A histidine on one of the target's strands stood out at this site, contacted by four residues of the starting nanobody. Nearby, a helical stretch offered a tryptophan between an arginine and a lysine. The target was the chi subunit of DNA polymerase III from an unclassified Gilvimarinus, possibly just one domain of it.

Target sequence: MTRIDFYVLQSNDTQTRFEFACRLLDKAVKGDHQSVVALNSSQDQSTLEHTLLHFRPETYLPFRSHSDKDSAEPIILDTSGQGPYHDILICLKDELPENFSQYQRVIEIVTQDAHTLKSTRAHWAFFKDRGYPVHHHTV

Starting nanobody: QVQLVETGGGLVQPGGSLRLSCTASGFTLSDLLMTWYRQAPGKQRELVAVIDTGDGTTNYTDSVRGRFTISRDNTKNMVYLQMNSLKPEDTAVYYCNVFGDDSWGQGTQVTVSS

Predicted complex (target, then binder):
């Protein structure tokens, strides 16, 4: 059954949410896991791409857009909510992707801004109501 | 009407202890992620501790880990924060809330001073 992890951050800054996602993706790549990041918009995808490219100067995390289906990369950025792979889904999308249950892990990253709190609370309630194993972490 | 009321704050010397209470009304505490936050003057509100009222699991920010304990009593609709080994930097207004809710109570003042 898909495991759910909520990481609750102190920051109310959306850029911190993207930076934390990059740290999780770095760990996932080093562990030979394939990851999908679900995103609200092409604007958010561009912001995360910029963050990934500048995350650590000595580390280049390989990624691609889901719309570019000609290459296999360990990190896929997806706005459709119909991403590939089965290891890890990092949900930065307000609507939970309908295919979330195809993943071994779903990761939620919570910042203290009102919008993210509201959307991630809705996802928490959804997962708890359906009996998924939900874990929480403070960072 | 849904409300959370914080009580138990006060003035205490460094090294002292306080126990804060959070009383919920208008809803039940089953299967929620409940939080304690604090806000010192001129600072952003910061997360202190969380508890899943369903399974009882807890987490803490680093600055309070080992000194503070969050707990719940679902039959009384209450969440508690036991604060031990208090320091001047723990001085703040303390708030409890449901994870993700954007409405806040009055809070309870904790002051750690000699």
């Amino acid at each position: 059954m898909t495991r759910i992890d909520f990481y609750v951050l102190q920051s109310n800054d959306t850029q911190t949410r993207f930076e934390f996602a990059c740290r999780l993706l770095d760990k996932a790549v080093k562990g030979d896991h394939q990851s999908v990041v679900a995103l609200n918009s092409s604007q958010d995808q561009s912001t995360l791409e910029h963050t990934l490219l500048h995350f650590r100067p000595e580390t280049y995390l390989p990624f691609r857009s889901h719309s570019d289906k000609d290459s296999a990369e360990p990190i896929i950025l997806d706005t459709s909510g119909q991403g590939p792979y089965h290891d890890i889904l990092i949900c930065l999308k307000d609507e939970l992707p309908e295919n979330f249950s195809q993943y071994q892990r779903v990761i939620e990253i919570v910042t203290q801004d009102a919008h993210t709190l509201k959307s991630t609370r809705a996802h928490w309630a959804f997962f708890k109501d359906r009996g998924y194993p939900v874990h929480h972490h403070t960072v | 009407q849904v409300q959370l009321v914080e009580t138990g704050g006060g003035l205490v010397q460094p090294g002292g202890s306080l126990r804060l209470s959070c009383t919920a009304s208008g809803f039940t505490l089953s299967d929620l992620l409940m939080t304690w936050y604090r806000q010192a003057p001129g600072k952003q509100r910061e997360l202190v501790a969380v508890i899943d009222t369903g399974d009882g699991t807890t987490n803490y920010t680093d600055s309070v880990r080992g000194r503070f304990t969050i707990s719940r009593d679902n039959t009384k609709n209450m969440v508690y924060l036991q604060m031990n080994s208090l320091k001047p930097e723990d001085t703040a207004v303390y708030y409890c809330n449901v994870f993700g809710d954007d409405s806040w109570g009055q809070g309870t003042q904790v002051t750690v001073s000699s």

All structures were modeled, so every effect on binding should be read as a prediction rather than a measurement. Numbering is sequential along each chain, not by an antibody scheme. Each mutant was built on and compared with the reference, the best design up to that point.

## Mutant 1: Leu33→Phe

The binder's Leu33, in CDR1, rested against the target's Trp124 and His136. With phenylalanine in its place, predicted affinity fell sharply. No reliable bound arrangement emerged, so there were no new contacts to inspect. The larger, stiffer ring may have been hard to accommodate in the starting design.

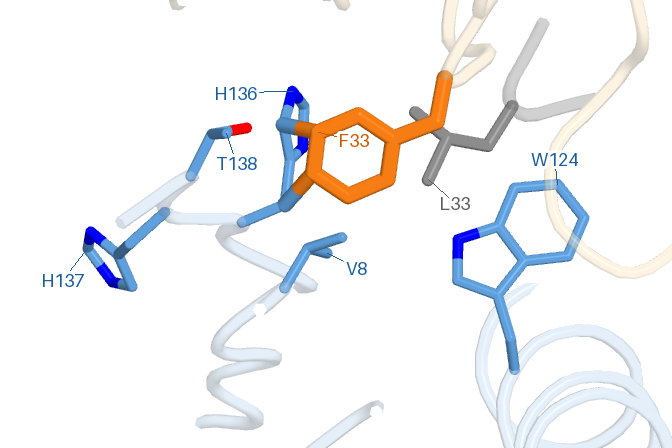
Leu33→Phe, with the old side chain in gray, the new one in orange, and target residues including Trp124 and His136 in blue. Dashes in these pictures mark polar contacts in a single prediction; the discussion ignores those that don't recur across predictions.

## Mutant 2: Thr58→Leu/Val98→Gln

Thr58 in CDR2 only grazed the target's His136, as Val98 in CDR3 did its Arg121. Predicted affinity fell for the double mutant.

Gln98 lay against Arg121 and hydrogen-bonded to it, while Leu58 stayed peripheral. Elsewhere, the binder's Asn59 gained contact with target His137, but its Phe99 lost contact with target Trp124. The lost aromatic packing may have outweighed the new bond, though neither mutation could be blamed alone.

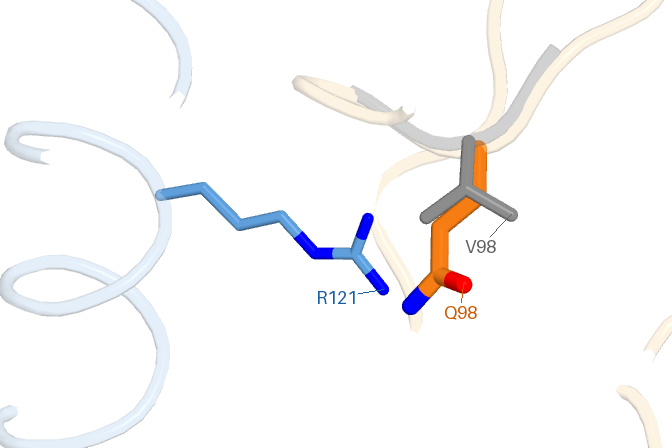
Val98→Gln beside the target's Arg121.

## Mutant 3: Leu32→Arg

Leu32 in CDR1 had no consistent contact with the target. Arginine there brought a steep fall in predicted affinity. Its positive charge sat close to the target's Arg121, making repulsion the likely cause. A position outside the contact surface can still matter once it carries a long, charged side chain.

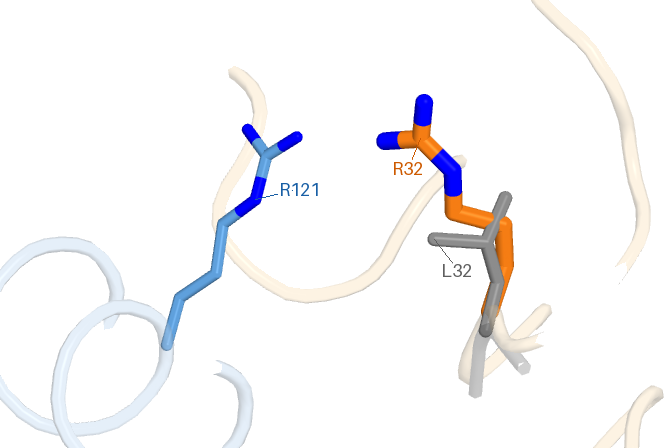
Leu32→Arg with the target's Arg121.

## Mutant 4: Asn59→His/Gly100→Glu

Asn59 in CDR2 hydrogen-bonded to both the backbone and side chain of the target's His136, and packed against that residue and Thr138. Gly100 in CDR3 skimmed target Leu117, Lys118 and Arg121. When both were replaced, predicted affinity fell far below the reference. The complex could not be modeled convincingly, and either mutation might have been responsible.

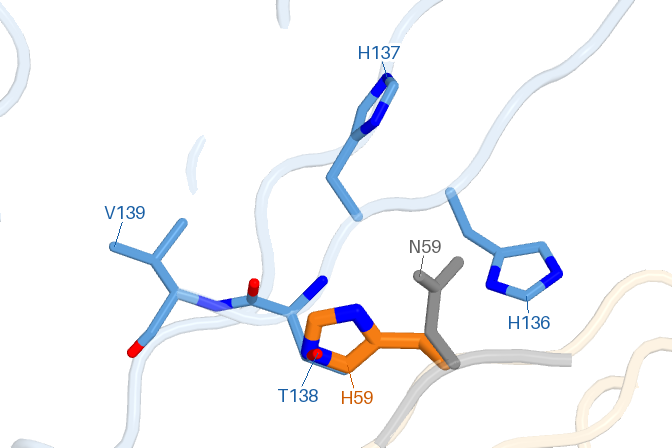
Asn59→His from the double mutant, overlaid on the reference pose, with target His136, His137, Thr138 and Val139.

## Mutant 5: Asn59→His

Here the binder's Asn59, with its two hydrogen bonds to target His136, was changed alone. Predicted affinity again fell steeply, with no dependable binding mode. Histidine was therefore enough to do the damage. An asparagine amide can donate and accept hydrogen bonds within a small space, and the bulkier ring probably could not reproduce that geometry.

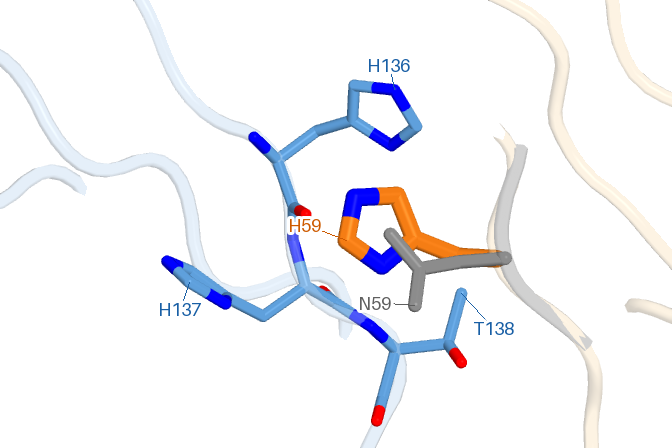
Asn59→His overlaid on the reference pose, near target His136, His137 and Thr138.

## Mutant 6: Phe99→Ser

The ring of Phe99, in CDR3, nestled among the target's Val110, Thr120, Arg121 and Trp124. Exchanging it for serine caused a large fall in predicted affinity, and the nanobody's placement became uncertain. A small polar side chain presumably left uncovered the surface that the ring had buried.

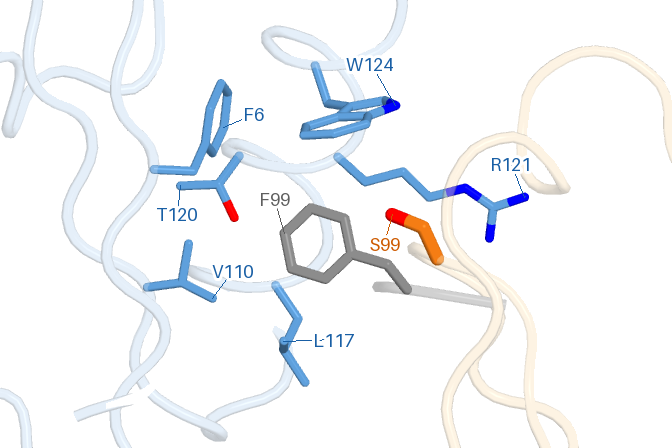
Phe99→Ser overlaid on the reference pose, among target residues including Val110, Thr120, Arg121 and Trp124.

## Mutant 7: Val50→Ile

Val50 in CDR2 lay against the target's His136 and Thr138. Predicted affinity rose with isoleucine, and this mutant became the reference.

Ile50 kept both contacts and also reached target Val8. Isoleucine shares valine's branching near the backbone but has one more carbon, which probably filled a small nonpolar gap without disturbing its neighbors.

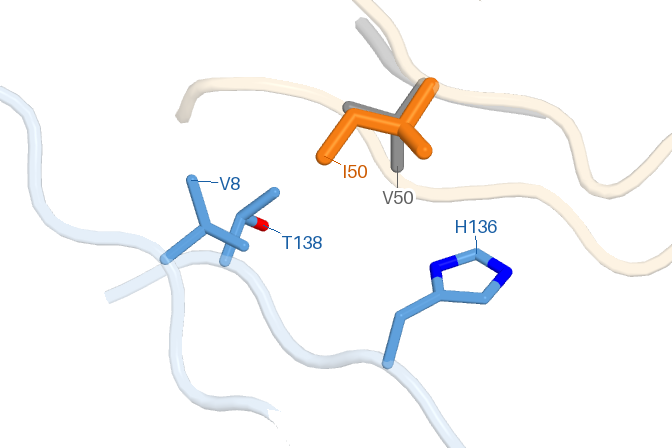
Val50→Ile with target Val8, His136 and Thr138.

## Mutant 8: Leu33→Phe

With Ile50 in place, the binder's Leu33 still touched target Trp124 and His136, and it was again changed to phenylalanine. Predicted affinity fell by a wide margin. This time the ring could be placed, but it met only the same two partners. In this setting it apparently added bulk without extending the interface, though the contacts did not explain so large a loss.

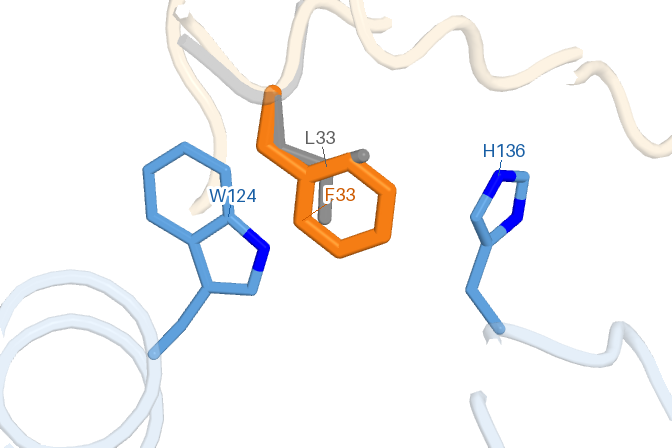
Leu33→Phe with target Trp124 and His136.

## Mutant 9: Leu33→Arg

The same CDR1 leucine, lying against target Trp124 and His136, was next replaced by arginine. The result was a severe fall in predicted affinity and no trustworthy model of the complex. A long, charged side chain was probably costly to bury there, especially near the target's positive Lys128.

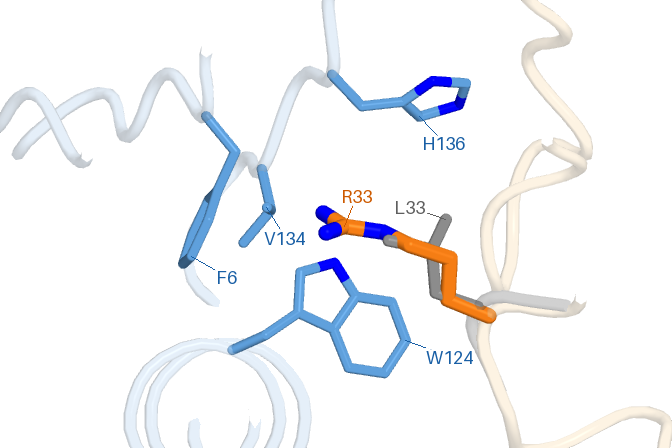
Leu33→Arg overlaid on the reference pose, with target Phe6, Trp124, Val134 and His136.

## Mutant 10: Phe99→Tyr

In the current reference, the binder's Phe99 contacted target Val110, Thr120 and Arg121, with a backbone hydrogen bond to the arginine. Tyrosine left predicted affinity essentially unchanged and was not adopted.

Tyr99 retained those interactions, reached target Leu117 and hydrogen-bonded to Thr120. A hydroxyl must give up water to enter an interface, so the new bond may only have repaid that cost.

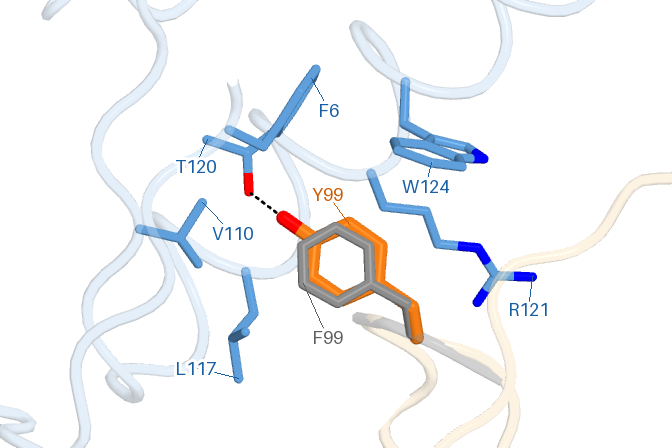
Phe99→Tyr among target residues including Val110, Leu117, Thr120 and Arg121.

## Mutant 11: Asp55→Ser/Val98→Thr

Asp55 in CDR2 made glancing contact with the target's Val134, and Val98 in CDR3 with its Arg121. Together, the two mutations sent predicted affinity sharply down.

Ser55 had no lasting partner, while Thr98 hydrogen-bonded to Arg121. These contacts did not account for the fall. Losing a negative charge near a positive surface, or making position 98 polar, might have contributed.

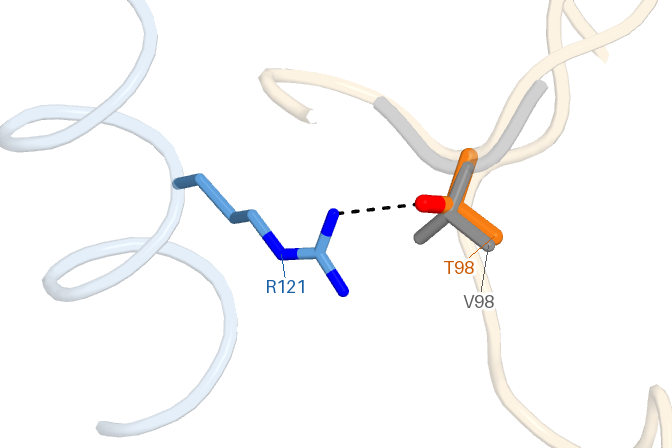
Val98→Thr next to the target's Arg121.

## Mutant 12: Leu33→Val/Asp52→Tyr

The binder's Leu33 leaned on target Trp124 and His136, while Asp52 in CDR2 formed a salt bridge with target Lys128. Predicted affinity fell heavily when both were changed, and no credible complex was found. Valine has less reach than leucine and tyrosine cannot replace a negative charge, so either mutation could have weakened the interface.

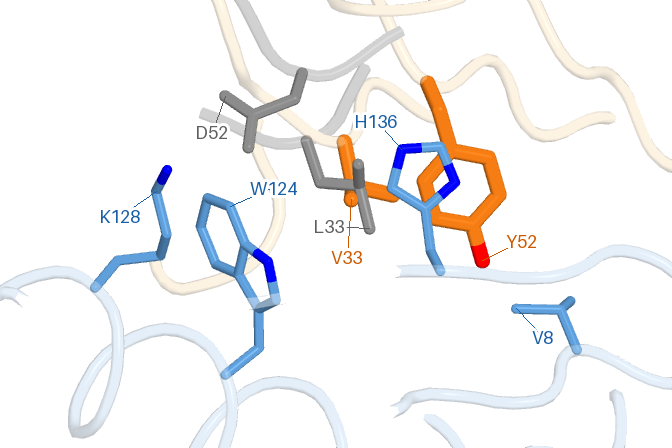
Leu33→Val/Asp52→Tyr with target Val8, Trp124, Lys128 and His136.

## Mutant 13: Asp31→Ala

Asp31 in CDR1 made a second salt bridge to the target's Lys128. With alanine, predicted affinity held about level, and the reference was retained. Ala31 lost the bridge and merely brushed target Trp124. That ion pair apparently contributed little overall, perhaps because the binder's Asp52 already paired with the lysine.

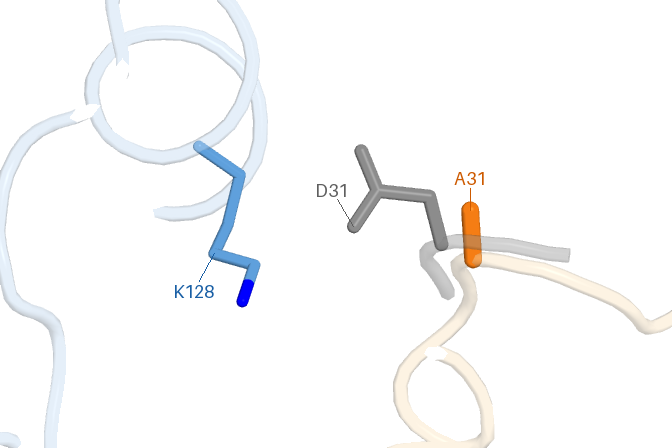
Asp31→Ala with the target's Lys128.

## Mutant 14: Gly100→Thr

Gly100 in CDR3 lightly touched target Leu117, Lys118 and Arg121. Predicted affinity fell greatly on introducing threonine, and the bound orientation was no longer well defined. Glycine takes little room and allows backbone angles that branched residues resist, so threonine may have crowded the target helix or reshaped the loop.

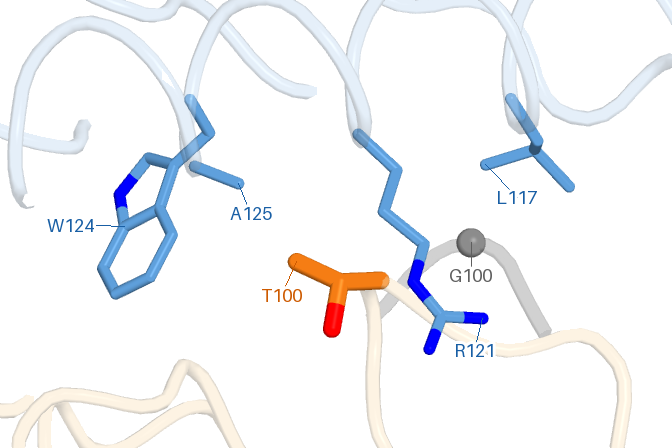
Gly100→Thr overlaid on the reference pose, with target Leu117, Arg121, Trp124 and Ala125.

## Mutant 15: Leu32→Tyr/Phe99→Leu

In this reference, the binder's Leu32 just reached target Trp124. Its Phe99 packed against target Val110, Thr120 and Arg121 and made a backbone hydrogen bond to the last. Changing the pair lowered predicted affinity.

Tyr32 only skimmed Arg121 and Trp124, and Leu99 had marginal contact with target Val8, Leu117 and Arg121. The binder's Asp52 and Val98 gained packing against Trp124 and Arg121, respectively. Loss of the ring at 99 was a plausible cause, but its effect was not separated from that of Tyr32.

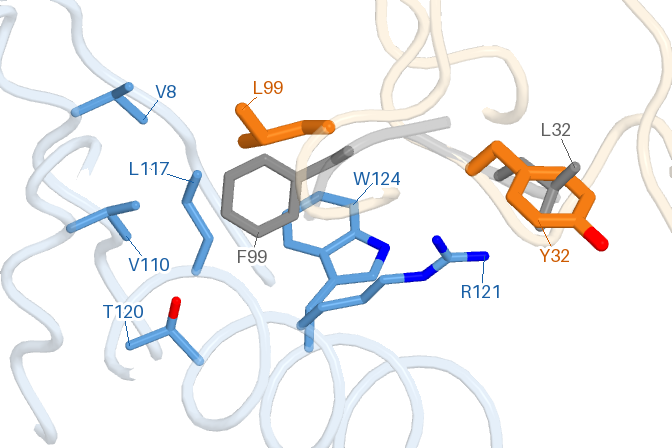
Leu32→Tyr/Phe99→Leu among target residues including Val110, Thr120, Arg121 and Trp124.

## Mutant 16: Asp31→Asn/Thr58→Ala

The binder's Asp31 was salt-bridged to target Lys128, and its Thr58 sat at the fringe of target His136. Predicted affinity rose with the two mutations, and both were carried forward alongside Ile50.

Asn31 only brushed target Trp124 and Lys128, while Ala58 remained as peripheral as threonine had been. The contacts offered no explanation for the gain, and neither mutation could be credited alone.

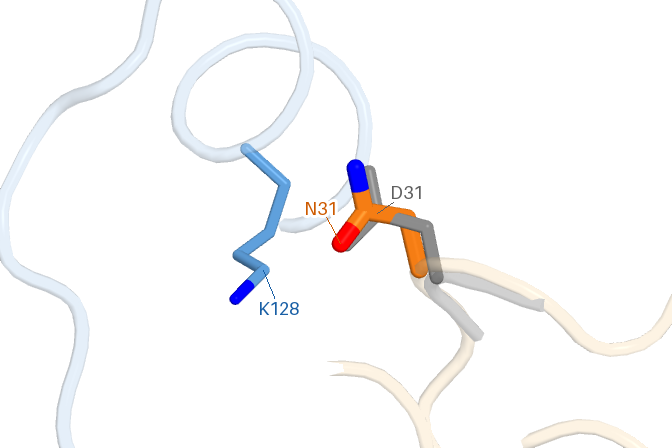
Asp31→Asn beside the target's Lys128.

## Mutant 17: Leu33→Phe

The binder now carried Asn31, Ile50 and Ala58, and its Leu33, still against target Trp124 and His136, was changed to phenylalanine. Predicted affinity rose, making this mutant the reference.

Phe33 kept both partners and added target Lys128 and Val134. The binder's Asn31 gained a hydrogen bond to Lys128, and its Leu32 and Val98 closed onto Trp124. In exchange, Ile50 lost packing with target Thr138, as did Phe99 with target Arg121.

Only Asp31→Asn/Thr58→Ala distinguished this design from mutant 8. One or both probably let the interface settle differently around the ring, a reminder that a mutation's effect depends on its background.

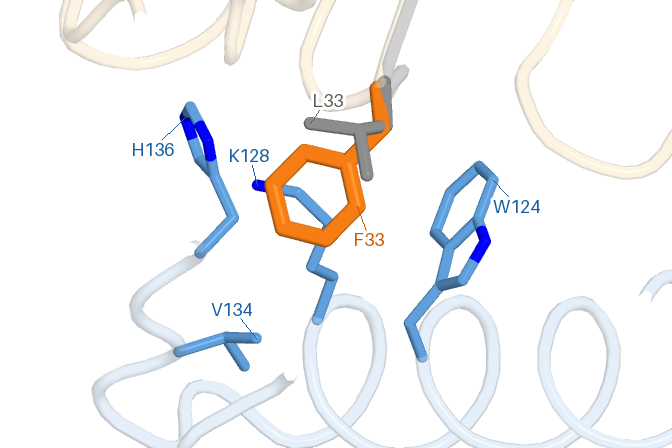
Leu33→Phe with target Trp124, Lys128, Val134 and His136.

## Mutant 18: Asp52→Glu

Asp52 in CDR2 paired with the target's Lys128, and glutamate offered the same charge on a side chain one carbon longer. Predicted affinity fell sharply.

The salt bridge survived, but the binder's Asn31 lost its hydrogen bond and packing with Lys128, and Phe33 also lost its packing there. Ile50 regained target Thr138, and Phe99 regained packing and a backbone hydrogen bond with target Arg121. The longer acid probably held the lysine away from its CDR1 partners.

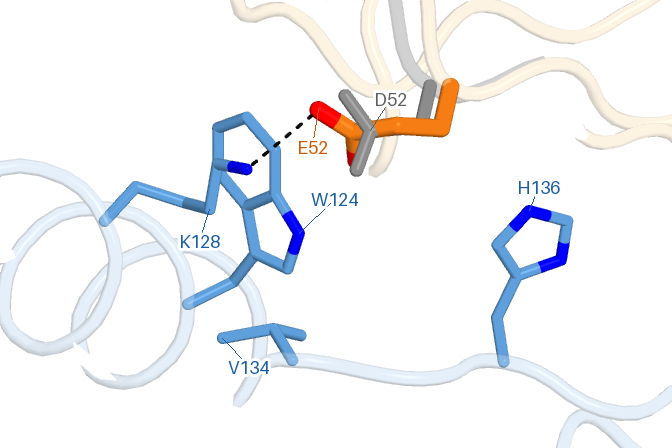
Asp52→Glu with target Trp124, Lys128, Val134 and His136.

## What the predictions favored

The best design was mutant 17, carrying Asp31→Asn/Leu33→Phe/Val50→Ile/Thr58→Ala. Its interface was confidently modeled, and its predicted affinity stood far above that of the starting nanobody.

Final sequence: QVQLVETGGGLVQPGGSLRLSCTASGFTLSNLFMTWYRQAPGKQRELVAIIDTGDGTANYTDSVRGRFTISRDNTKNMVYLQMNSLKPEDTAVYYCNVFGDDSWGQGTQVTVSS

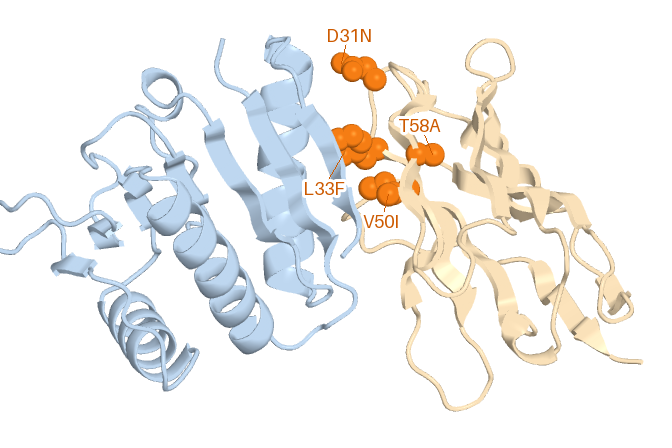
The final complex, with the target in pale blue, the binder in pale orange, and side chains that differ from the start as orange spheres.

Along the target's strands, the predictions favored a compact amide at binder position 59 to hydrogen-bond with His136, and isoleucine over valine at 50. The backbones of binder Thr57 and Tyr60 bonded to target His136 and Thr138. Framework Tyr37 engaged target Gln112, while Leu47 and Thr61 engaged Gln10, although none of these five binder positions was varied.

Around the target's Trp124, they favored nonpolar packing, with an aromatic ring at binder position 99, supported by Leu32 and Val98. Position 33 suited leucine until Asn31 and Ala58 were present, when phenylalanine did better. The target's Lys128 was best served by a short acid at binder position 52, with no charge required at 31.

The predictions argued against arginine at binder positions 32 and 33, glutamate at 52, histidine at 59, serine at 99 and threonine in place of Gly100. Added hydrogen bonds from positions 98 and 99 never came with a gain. Overall, the models favored a binder that covered Trp124 and His136 closely and met the nearby polar groups with side chains of matching length.